Designing a minibinder against orotidine 5'-phosphate decarboxylase

The target is orotidine 5'-phosphate decarboxylase, the enzyme that makes UMP from orotidine monophosphate. The chain used here may be one domain of it.

Target sequence: MNAMGKKVFLDLKFHDIPNTVSRSAHAAAELGVFMFNVHTMGGLEMMKQAAQELAKASLKKNIKRPKLLGVTVLTSIDQDILRDEIGIQHRMATQVKHLVKLALDAGLDGVVASPQDIEMIRSRCGSGFLIVTPGIRPSWAPPDDQKRTMTPKQAIARGADYLVIGRSVTAQPSPIKALELILKEIEKAG

The binder is a 66-residue minibinder, and its starting sequence is the first template.

Starting binder sequence: MEKLAKLLNGEAAAIIVRPFKDEDGKYKLEVVFHLSLMDEVQKEFFEGFDKNEELIEALKKFIRSS

Predicted structure:
């Protein structure tokens, strides 16, 4: 693995029978990605085999093991879709909680989680379980019609490890300056 | 990069950051590049990620570039 290379989150949400996901996990490890994800809806065995393959491959090939993250319920799926189309009779919060526990039990390194789930996951899964949180908008970014965003400072204070930050940074004339402002905002919290 | 850009969602140019303290106690940001596929590429049948050699080669070039 090239120590001078870029860190990549390969967000492909692998979801297939266990053998196929295991082969995909092996390929991701050899590729040198920093982290990638699988759907927790694929079940315990699929996730467990993927985690086991990563551990085995990393030891045998002396490569740095990628972080393996679970995807719980896609943000496009609201309570009505979950119940009426997918057929799950749990409330959203209950379903997310269950899938997070499943990911933890399977040996995954963490999950991608919306801001409202950060505290629940931290309390149930401990400090070593990674929380990667989208829906983050810096306090200095112009207001938009997004209702459910959180600032970097708020997310870190609640226990997030990694923050997904989109156009607030990529649209800036100087992305480096935008990152410096984000760092300053976070620094004051801790 | 041009080859990878054809495979990736051009609107998904997200940055992932993690704050940490370095050895001197200064706050720094770890930066991770977020990559997802274009809808058109996702419609192609995958027999598994490991079987898509074109995508893998493009990703290797991106990860290893400085």
């Amino acid at each position: 693995m090239n120590a001078m290379g870029k860190k990549v989150f390969l967000d492909l949400k692998f979801h297939d029978i266990p053998n196929t996901v295991s082969r995909s996990a092996h390929a991701a490890a050899e590729l040198g990605v920093f982290m990638f994800n699988v759907h927790t809806m694929g079940g315990l065995e699929m996730m467990k085999q993927a985690a086991q393959e990563l551990a085995k491959a990393s030891l045998k090939k002396n490569i740095k093991r990628p972080k393996l993250l679970g995807v719980t319920v896609l943000t496009s799926i609201d309570q009505d879709i979950l119940r009426d189309e997918i057929g799950i009779q749990h409330r959203m919060a209950t379903q997310v909680k269950h899938l997070v526990k499943l990911a933890l039990d399977a040996g995954l390194d963490g999950v991608v989680a919306s801001p409202q789930d950060i505290e629940m996951i931290r309390s149930r899964c401990g400090s070593g379980f990674l929380i990667v949180t989208p829906g983050i908008r810096p306090s200095w970014a112009p207001p938009d019609d997004q209702k459910r965003t959180m600032t970097p400072k708020q997310a870190i204070a609640r226990g997030a490890d990694y923050l997904v930050i989109g156009r607030s940074v990529t649209a800036q004339p100087s992305p480096i300056k935008a990152l410096e402002l984000i760092l300053k905002e976070i620094e004051k919290a801790g | 990069m041009e080859k990878l850009a054809k495979l990736l969602n051009g609107e998904a140019a997200a940055i992932i950051v993690r704050p940490f303290k370095d050895e001197d106690g200064k706050y720094k940001l770890e930066v991770v590049f977020h990559l997802s596929l274009m809808d058109e590429v996702q419609k192609e049948f995958f027999e598994g990620f490991d079987k898509n050699e074109e995508l893998i080669e493009a990703l290797k070039k991106f990860i290893r570039s400085s």

The binder meets the target with two strands, two helices and the loops around them. Its strand 1 (I15 to P19) runs along the target strand Y162 to I165, with backbone hydrogen bonds from I15 to target I165 and from V17 to target L163. Its strand 2 (Y27 to L35) pairs with the target strand V8 to L10 and its flanking loops: F33 bonds through its backbone to target K7 and F9, and L35 to target F9 and D11. Between these, E30 forms a salt bridge with target K7, while I16 and V32 cover a mostly hydrophobic patch that includes target F9 and Y162. Binder helices 2 and 3 and the loop joining them lie over another greasy area, made by target L10, L12, F14, A27 and L31, with charged target residues such as K6 and R23 nearby.

Both the structures and the outcomes below are computed; what is given is a forecast of how binding changes, and nobody has measured it. Each step mutates the template, the best design so far, and a step that scores above it becomes the new template.

The first step combines A12S/Y27L/Q42K/F46Y. It is predicted to improve binding, and the template now carries all four mutations. In the loop before strand 1, S12 comes only marginally near target R167, where A12 had no steady contact. On strand 2, L27 keeps Y27's packing against target L183 and E187. The larger changes are on helix 2. Q42 and F46 had no steady partners, but the K42 side chain now hydrogen-bonds to the backbone of target L12 and packs against L12 and F14, while Y46 packs against target F14, D16 and T20 and its side chain bonds to the backbone of H15. Nearby, F45 gains target L10 and L12 as F49 gives them up. A likely reason is that lysine and tyrosine each offer both a polar group for the exposed target backbone and enough bulk to pack, though the four mutations are not tested apart.

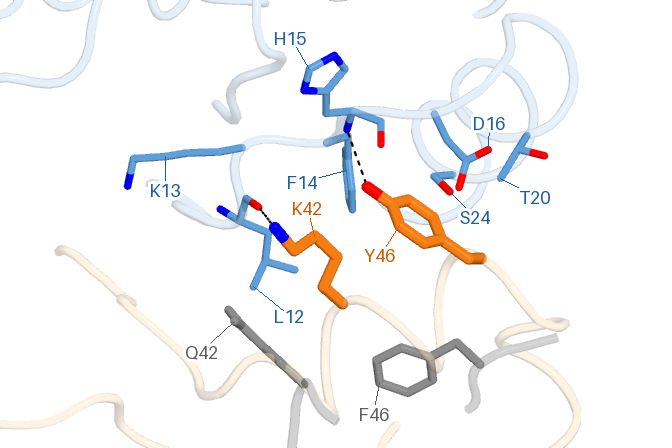
Close-up of F46Y and Q42K, old side chains in gray and new ones in orange, with target residues L12, K13, F14, H15, D16, T20 and S24 in blue. These views use one predicted model apiece and draw its polar contacts as dashes; a bond that most other predictions lack is treated as absent in the text.

Next come Y46S/G48A/F49I/S65D. Predicted binding is weaker, so the template stays as it was. On helix 2, S46 only skirts target T20, R23 and S24, and everything Y46 did with F14, D16 and H15 is gone. In the following loop, A48 makes no steady contact, just like G48, and I49 still packs against target A27 but no longer against L31. F45 also loses its backbone hydrogen bond to target S24. Near the end of helix 3, D65 does gain a salt bridge with target K6, opposite charges meeting, but that is not enough to rescue the group. Serine is probably too short to do tyrosine's work at 46, although the loss cannot be pinned on that mutation alone.

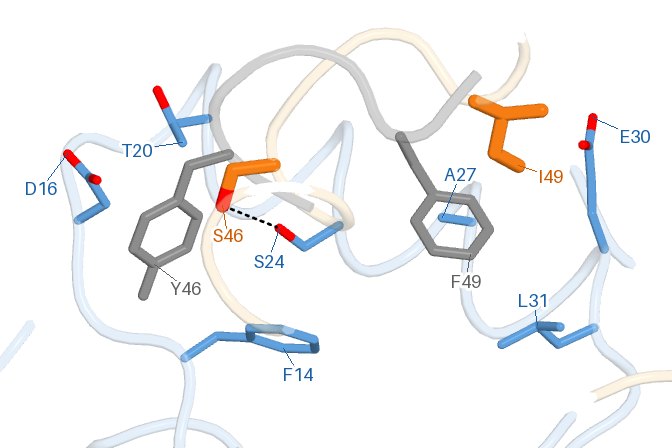
Close-up of Y46S and F49I with target residues F14, D16, T20, S24, A27, E30 and L31.

The next step tries L35H/L37T, at the end of strand 2 and in the loop after it. This scores far below the template, which is kept. L35 packs against target V8 and pairs through its backbone with F9 and D11. H35 still touches V8 and pairs with F9, but the bond to D11 is lost. Position 37 matters less in the contacts: both leucine and threonine sit at the margin of target D11 and L12. Helix 2 loosens as well, with K42 losing target F14, F45 its bond to S24 and Y46 its bond to H15. One plausible reason is that a polar imidazole suits the greasy surface of V8 less well than leucine does.

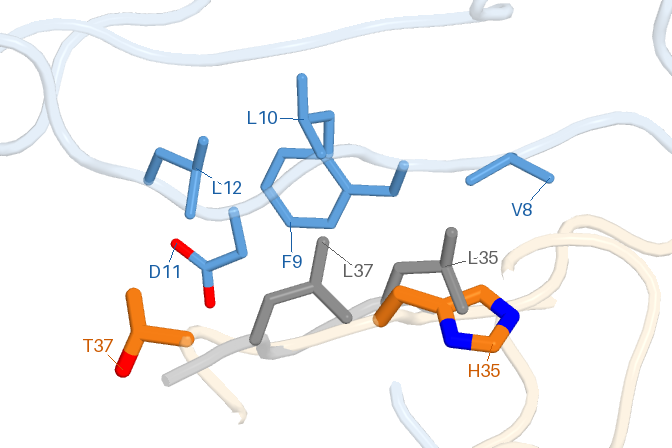
Close-up of L35H and L37T with target residues V8, F9, L10, D11 and L12.

V32A/K42P/L59V/R64E follow, spread over strand 2, helix 2 and helix 3. The prediction is essentially unchanged, and the template is not replaced. A32 keeps target K7 and F34 but gives up V8, F9, M35 and Y162. P42 has no steady contact, so K42's bond to the L12 backbone and its packing disappear. V59 holds on to target L31 and adds L10, while E64 loses even the slight contacts R64 had with G5, E30 and L31. F49 regains target L10 and L12, and L37 regains L12, which may offset part of the loss. The contacts do not really explain why so much can go at so little predicted cost, and the tie is a warning against calling V32 or K42 indispensable.

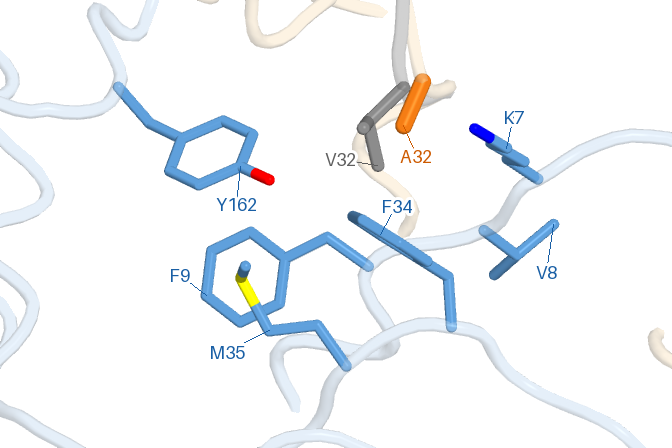
Close-up of V32A with target residues K7, V8, F9, F34, M35 and Y162.

The next group is V17I/D24N/F49P/R64K. It is predicted to impair binding, and the template stands. In the middle of strand 1, I17 keeps the backbone pairing with target L163 and the packing against it, and adds packing against I165. N24, in the loop between the strands, is as far from steady contact as D24 was. P49 loses F49's packing against target A27 and L31 altogether, and K64 on helix 3 reaches only G5, and weakly. Proline has no aromatic ring to lay against A27 and L31, which may account for some of the drop, but the step does not separate its mutations.

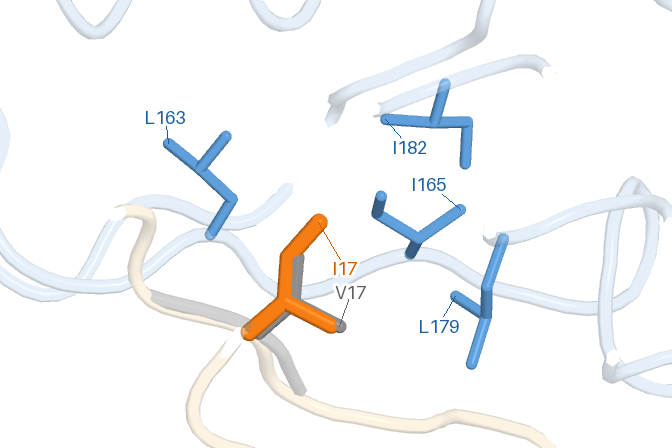
Close-up of V17I with target residues L163, I165, L179 and I182.

V17I then returns in different company, as V17I/E53K. Predicted binding is stronger, and both mutations enter the template. I17 again keeps its backbone bond to target L163 and packs against L163 and I165, where V17 reached only L163. K53, on helix 3, has no steady target contact, and neither had E53. The extra hydrophobic bulk of isoleucine between two greasy target residues is a reasonable explanation, but E53K was changed at the same time and may contribute in a way the contacts do not show.

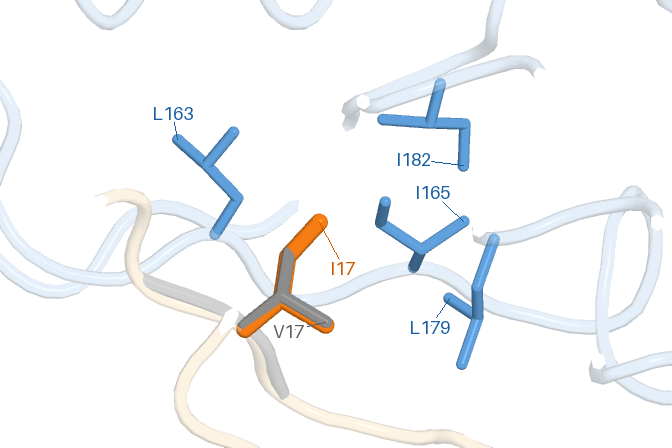
Close-up of V17I with target residues L163, I165, L179 and I182.

L35A/S36K/K60Y/F62M is the next set. It scores below the template, which remains in place. A35 keeps the backbone pairing with target F9 and D11 but loses the side-chain packing against V8. In the neighbouring loop, K36 comes close to target K13, a meeting of like charges. On helix 3, Y60 packs properly against target L31, where K60 only brushed it, but M62 keeps only a faint hold on K6 and V8, and S65 drops its hydrogen bond to K6. The loss of greasy contact at V8 probably hurts, with no way to say how much belongs to each mutation.

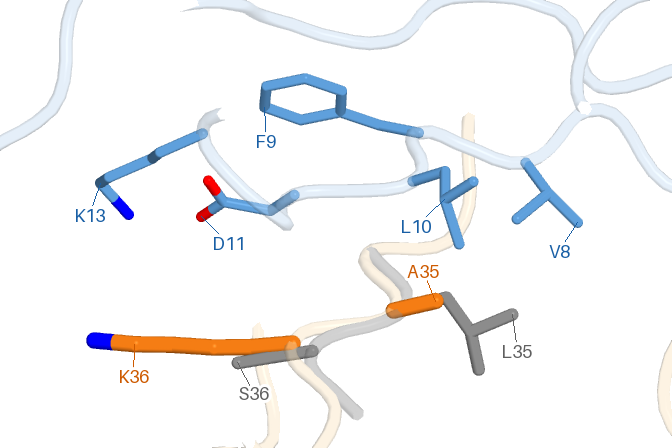
Close-up of L35A and S36K with target residues V8, F9, L10, D11 and K13.

The following step pairs I16M/L35A. Predicted binding is much weaker, and the template is unchanged. M16, on strand 1, keeps I16's packing against target F9, Y162 and V164 and even adds M35. A35 again keeps its backbone bonds to F9 and D11 and loses V8, this time touching L10 instead. Elsewhere I15 gains target L179 and F49 loses L31. Alanine fills much less space than leucine, which may be part of the problem, but the contacts do not account for a fall this large.

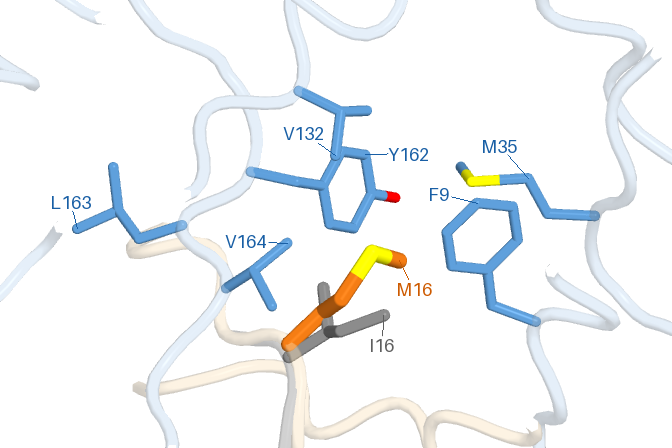
Close-up of I16M with target residues F9, M35, V132, Y162, L163 and V164.

E47Q/K60R come next, on helices 2 and 3. The score barely moves, and the template is kept. Q47 makes a backbone hydrogen bond to target R23, where E47 had only a weak contact. The side chain of R60 bonds to the backbone of target E30 and packs against L31, which K60 merely approached. At the same time R64 loses its own side-chain bond to the E30 backbone. One arginine may simply be taking over from another, which would fit a result with no clear gain.

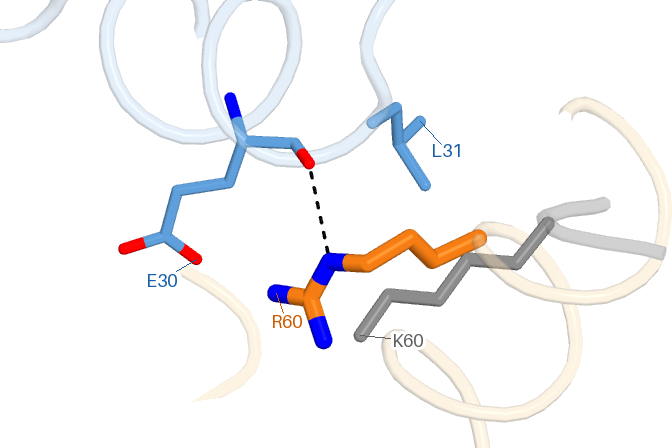
Close-up of K60R with target residues E30 and L31.

I63L/R64Y changes neighbouring residues near the end of helix 3. The pair is predicted to weaken binding, so the template holds. I63 bonds through its backbone to target K6 and packs against V8 and L31; L63 keeps only L31. Y64 packs against target G5 but loses R64's side-chain bond to the backbone of E30. Leucine is about as hydrophobic as isoleucine, so a change in greasiness is unlikely to be the cause at 63; the lost contacts are a better candidate, shared with those at 64.

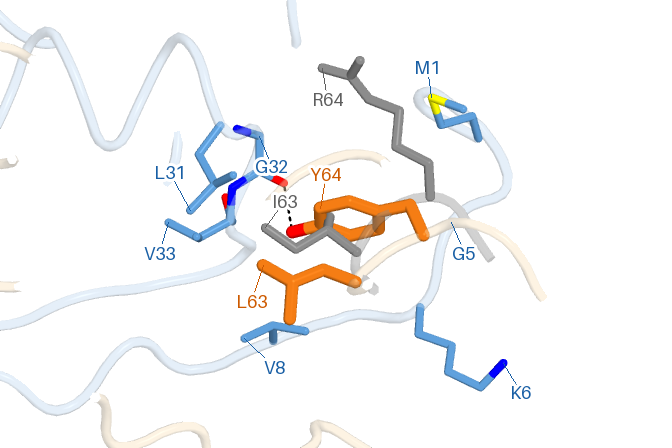
Close-up of I63L and R64Y with target residues M1, G5, K6, V8, L31, G32 and V33.

A14M/K28H/K42F/S65W is a broader set. It falls far below the template, which carries on. M14, in the loop before strand 1, packs against target V164 and G166, more firmly than A14 did. H28 on strand 2 is as marginal to L183 as K28. F42 has no steady contact, so the bond to the L12 backbone and the packing against L12 and F14 are lost, and Y46 beside it lets go of F14 and H15. W65 trades S65's hydrogen bond to target K6 for a slight touch on G32. Phenylalanine cannot make the polar bond that lysine makes at 42, a likely contributor among several.

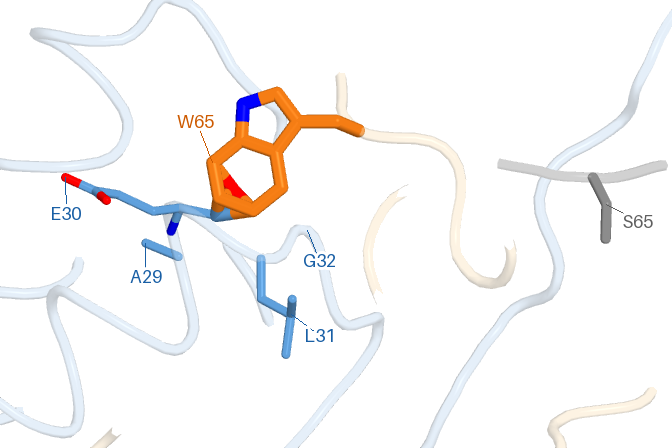
Close-up of S65W, with the old binder laid onto the new pose and target residues A29, E30, L31 and G32.

With L35N/F45T, a strand 2 and a helix 2 position change together. Predicted binding drops sharply, and the template stays. N35 loses target V8 and the backbone bond to D11, though its side chain bonds to the D11 backbone and it keeps the pairing with F9. F45 is a hub of the helix 2 contact, packing against target L10, L12, F14, S24, A27 and L31 with a backbone bond to S24; T45 keeps none of it. K42 also loses its bond to L12, while the binder's first residues pick up target I176. Threonine is probably too small and too polar to replace an aromatic ring on this greasy surface, but N35 shares the blame.

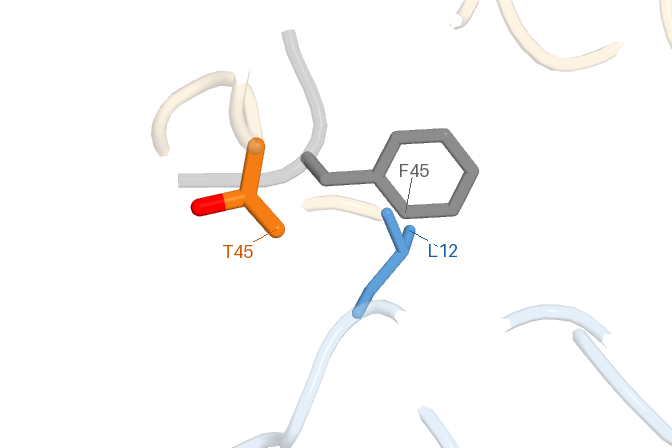
Close-up of F45T, with the old binder laid onto the new pose and target residue L12.

A13F/R18K/F49G/K60R is tried next. The outcome is a plain loss in predicted binding, and the template survives. F13 packs against target T170 but gives up the backbone bond A13 made to it. K18, on strand 1, still packs against target D161 and Y162 but no longer hydrogen-bonds to Y162. G49 has no steady contact where F49 had A27 and L31, and R60 is as marginal to L31 as K60. K42 also loses its contacts with L12 and F14. Glycine has no side chain to pack, which may explain part of the result.

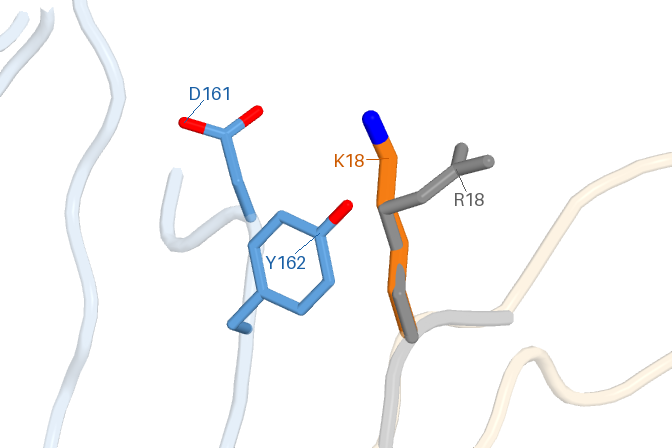
Close-up of R18K with target residues D161 and Y162.

G48E/I63W follows, in the loop after helix 2 and on helix 3. It is predicted to impair binding badly, and the template is not replaced. E48 makes no steady contact, where G48 was just within reach of target R23. W63 packs against target M4, V8, L31 and V33, a wider area than I63 covered, yet the backbone bond to K6 is gone. K42 loses F14, F45 loses its packing against S24, and F62 loses K6. Tryptophan is much bulkier than isoleucine and may disturb its surroundings, so added contact at one position does not guarantee a better score.

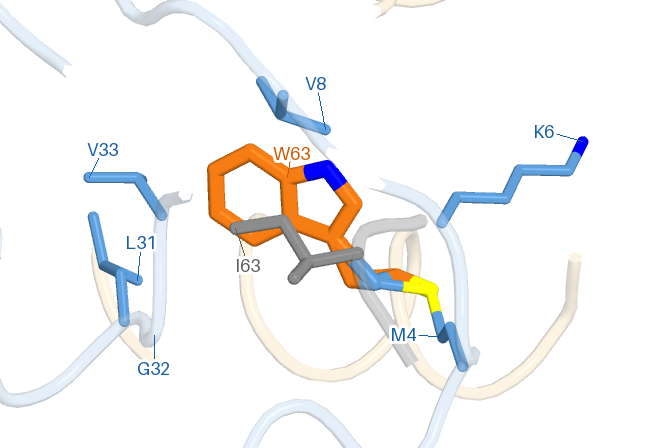
Close-up of I63W with target residues M4, K6, V8, L31, G32 and V33.

A14K/I56F now goes into the loop before strand 1 and onto helix 3. The design scores above the template and takes its place. K14 packs against target V164, which A14 only grazed. F56 packs against target A27, E30 and L31, where I56 had little more than a brush with L31. Around them L35 adds target L10, F45 adds A28 and K42 adds a side-chain bond to the K13 backbone, while F49 loses L31 and F62 loses K6 and V8. A large aromatic ring suits the greasy surface of A27 and L31, a likely part of the gain, though K14 cannot be ruled out as a contributor.

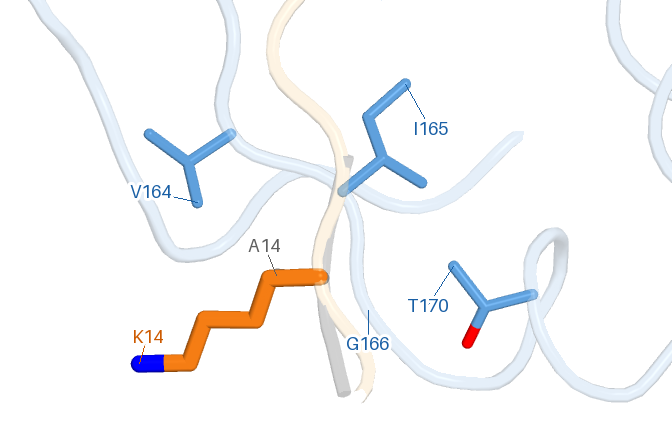
Close-up of A14K with target residues V164, I165, G166 and T170.

F33H/K60R is the next pair. Predicted binding stays level, and the template is retained. On strand 2, H33 does just what F33 did: it packs against target K6 and pairs through its backbone with K7 and F9. R60 packs against target L31 as K60 does. Histidine is also a flat aromatic, which may be why it stands in for phenylalanine here, and arginine keeps lysine's positive charge.

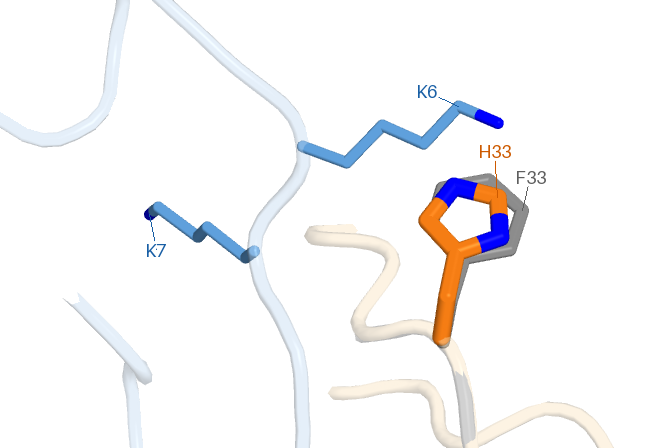
Close-up of F33H with target residues K6 and K7.

F33L/L35A works on the same strand. It is predicted to weaken binding, and the template is left alone. L33 keeps the packing against target K6 and the backbone bonds to K7 and F9. A35 keeps its bonds to F9 and D11 and its packing against L10 but once more loses V8. F62 and S65 regain contacts with target K6, while K42 loses its bond to K13 and R64 one to L31. The shortened side chain at 35 is the likelier weak point, since that is where packing is lost, but F33L is not tested alone.

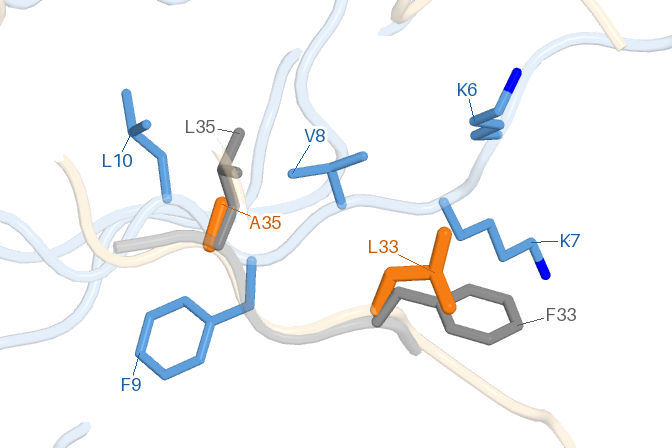
Close-up of L35A and F33L with target residues K6, K7, V8, F9 and L10.

No further step follows, so the template that gained A14K/I56F is the best design. It differs from the start by A12S/A14K/V17I/Y27L/Q42K/F46Y/E53K/I56F, and its predicted binding is much stronger than that of the start.

Final binder sequence: MEKLAKLLNGESAKIIIRPFKDEDGKLKLEVVFHLSLMDEVKKEFYEGFDKNKELFEALKKFIRSS

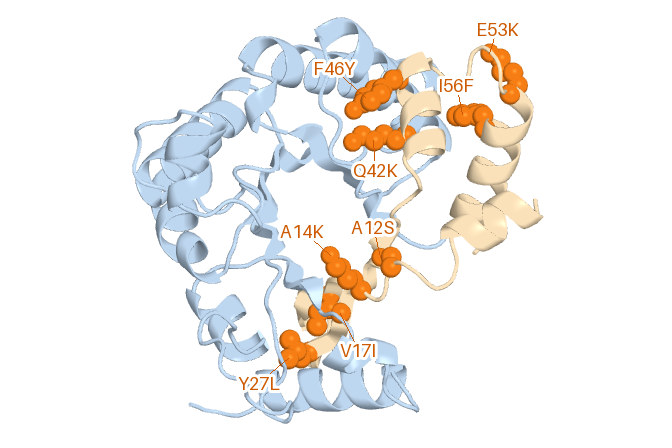
The whole final complex, target in pale blue and binder in pale orange, with the side chains that differ from the start shown as orange spheres.

What the predictions favor for this target is a binder that pairs its strands with both target strands and covers the greasy surface between and beside them. Position 35 gives the most consistent lesson: histidine, asparagine and alanine all appear only in losing steps, even when much of the backbone pairing survives, so a leucine that packs against target V8 is the safe choice. At 17, isoleucine fits between target L163 and I165, though it has featured in both a losing and a winning group. Helix 2 favors a large aromatic at 45 over target L10, L12, F14, A27 and L31, and a tyrosine at 46 that packs and also bonds to the H15 backbone. Lysine at 42 does a similar double job, but proline there came with a tie, so its weight is uncertain. On helix 3, phenylalanine at 56 looks useful against A27 and L31, and isoleucine at 63 is best left alone, since both leucine and tryptophan came with losses. Position 33 accepts histidine for phenylalanine, and 60 accepts arginine for lysine, without clear gain. What to avoid is small or polar side chains facing V8 or the L10 to L31 surface, lysine brought close to target K13, and extra bulk added only to gain contact. Most of these mutations were tested in groups, so single changes at 42, 45, 46 and 56 would be the most informative to model next.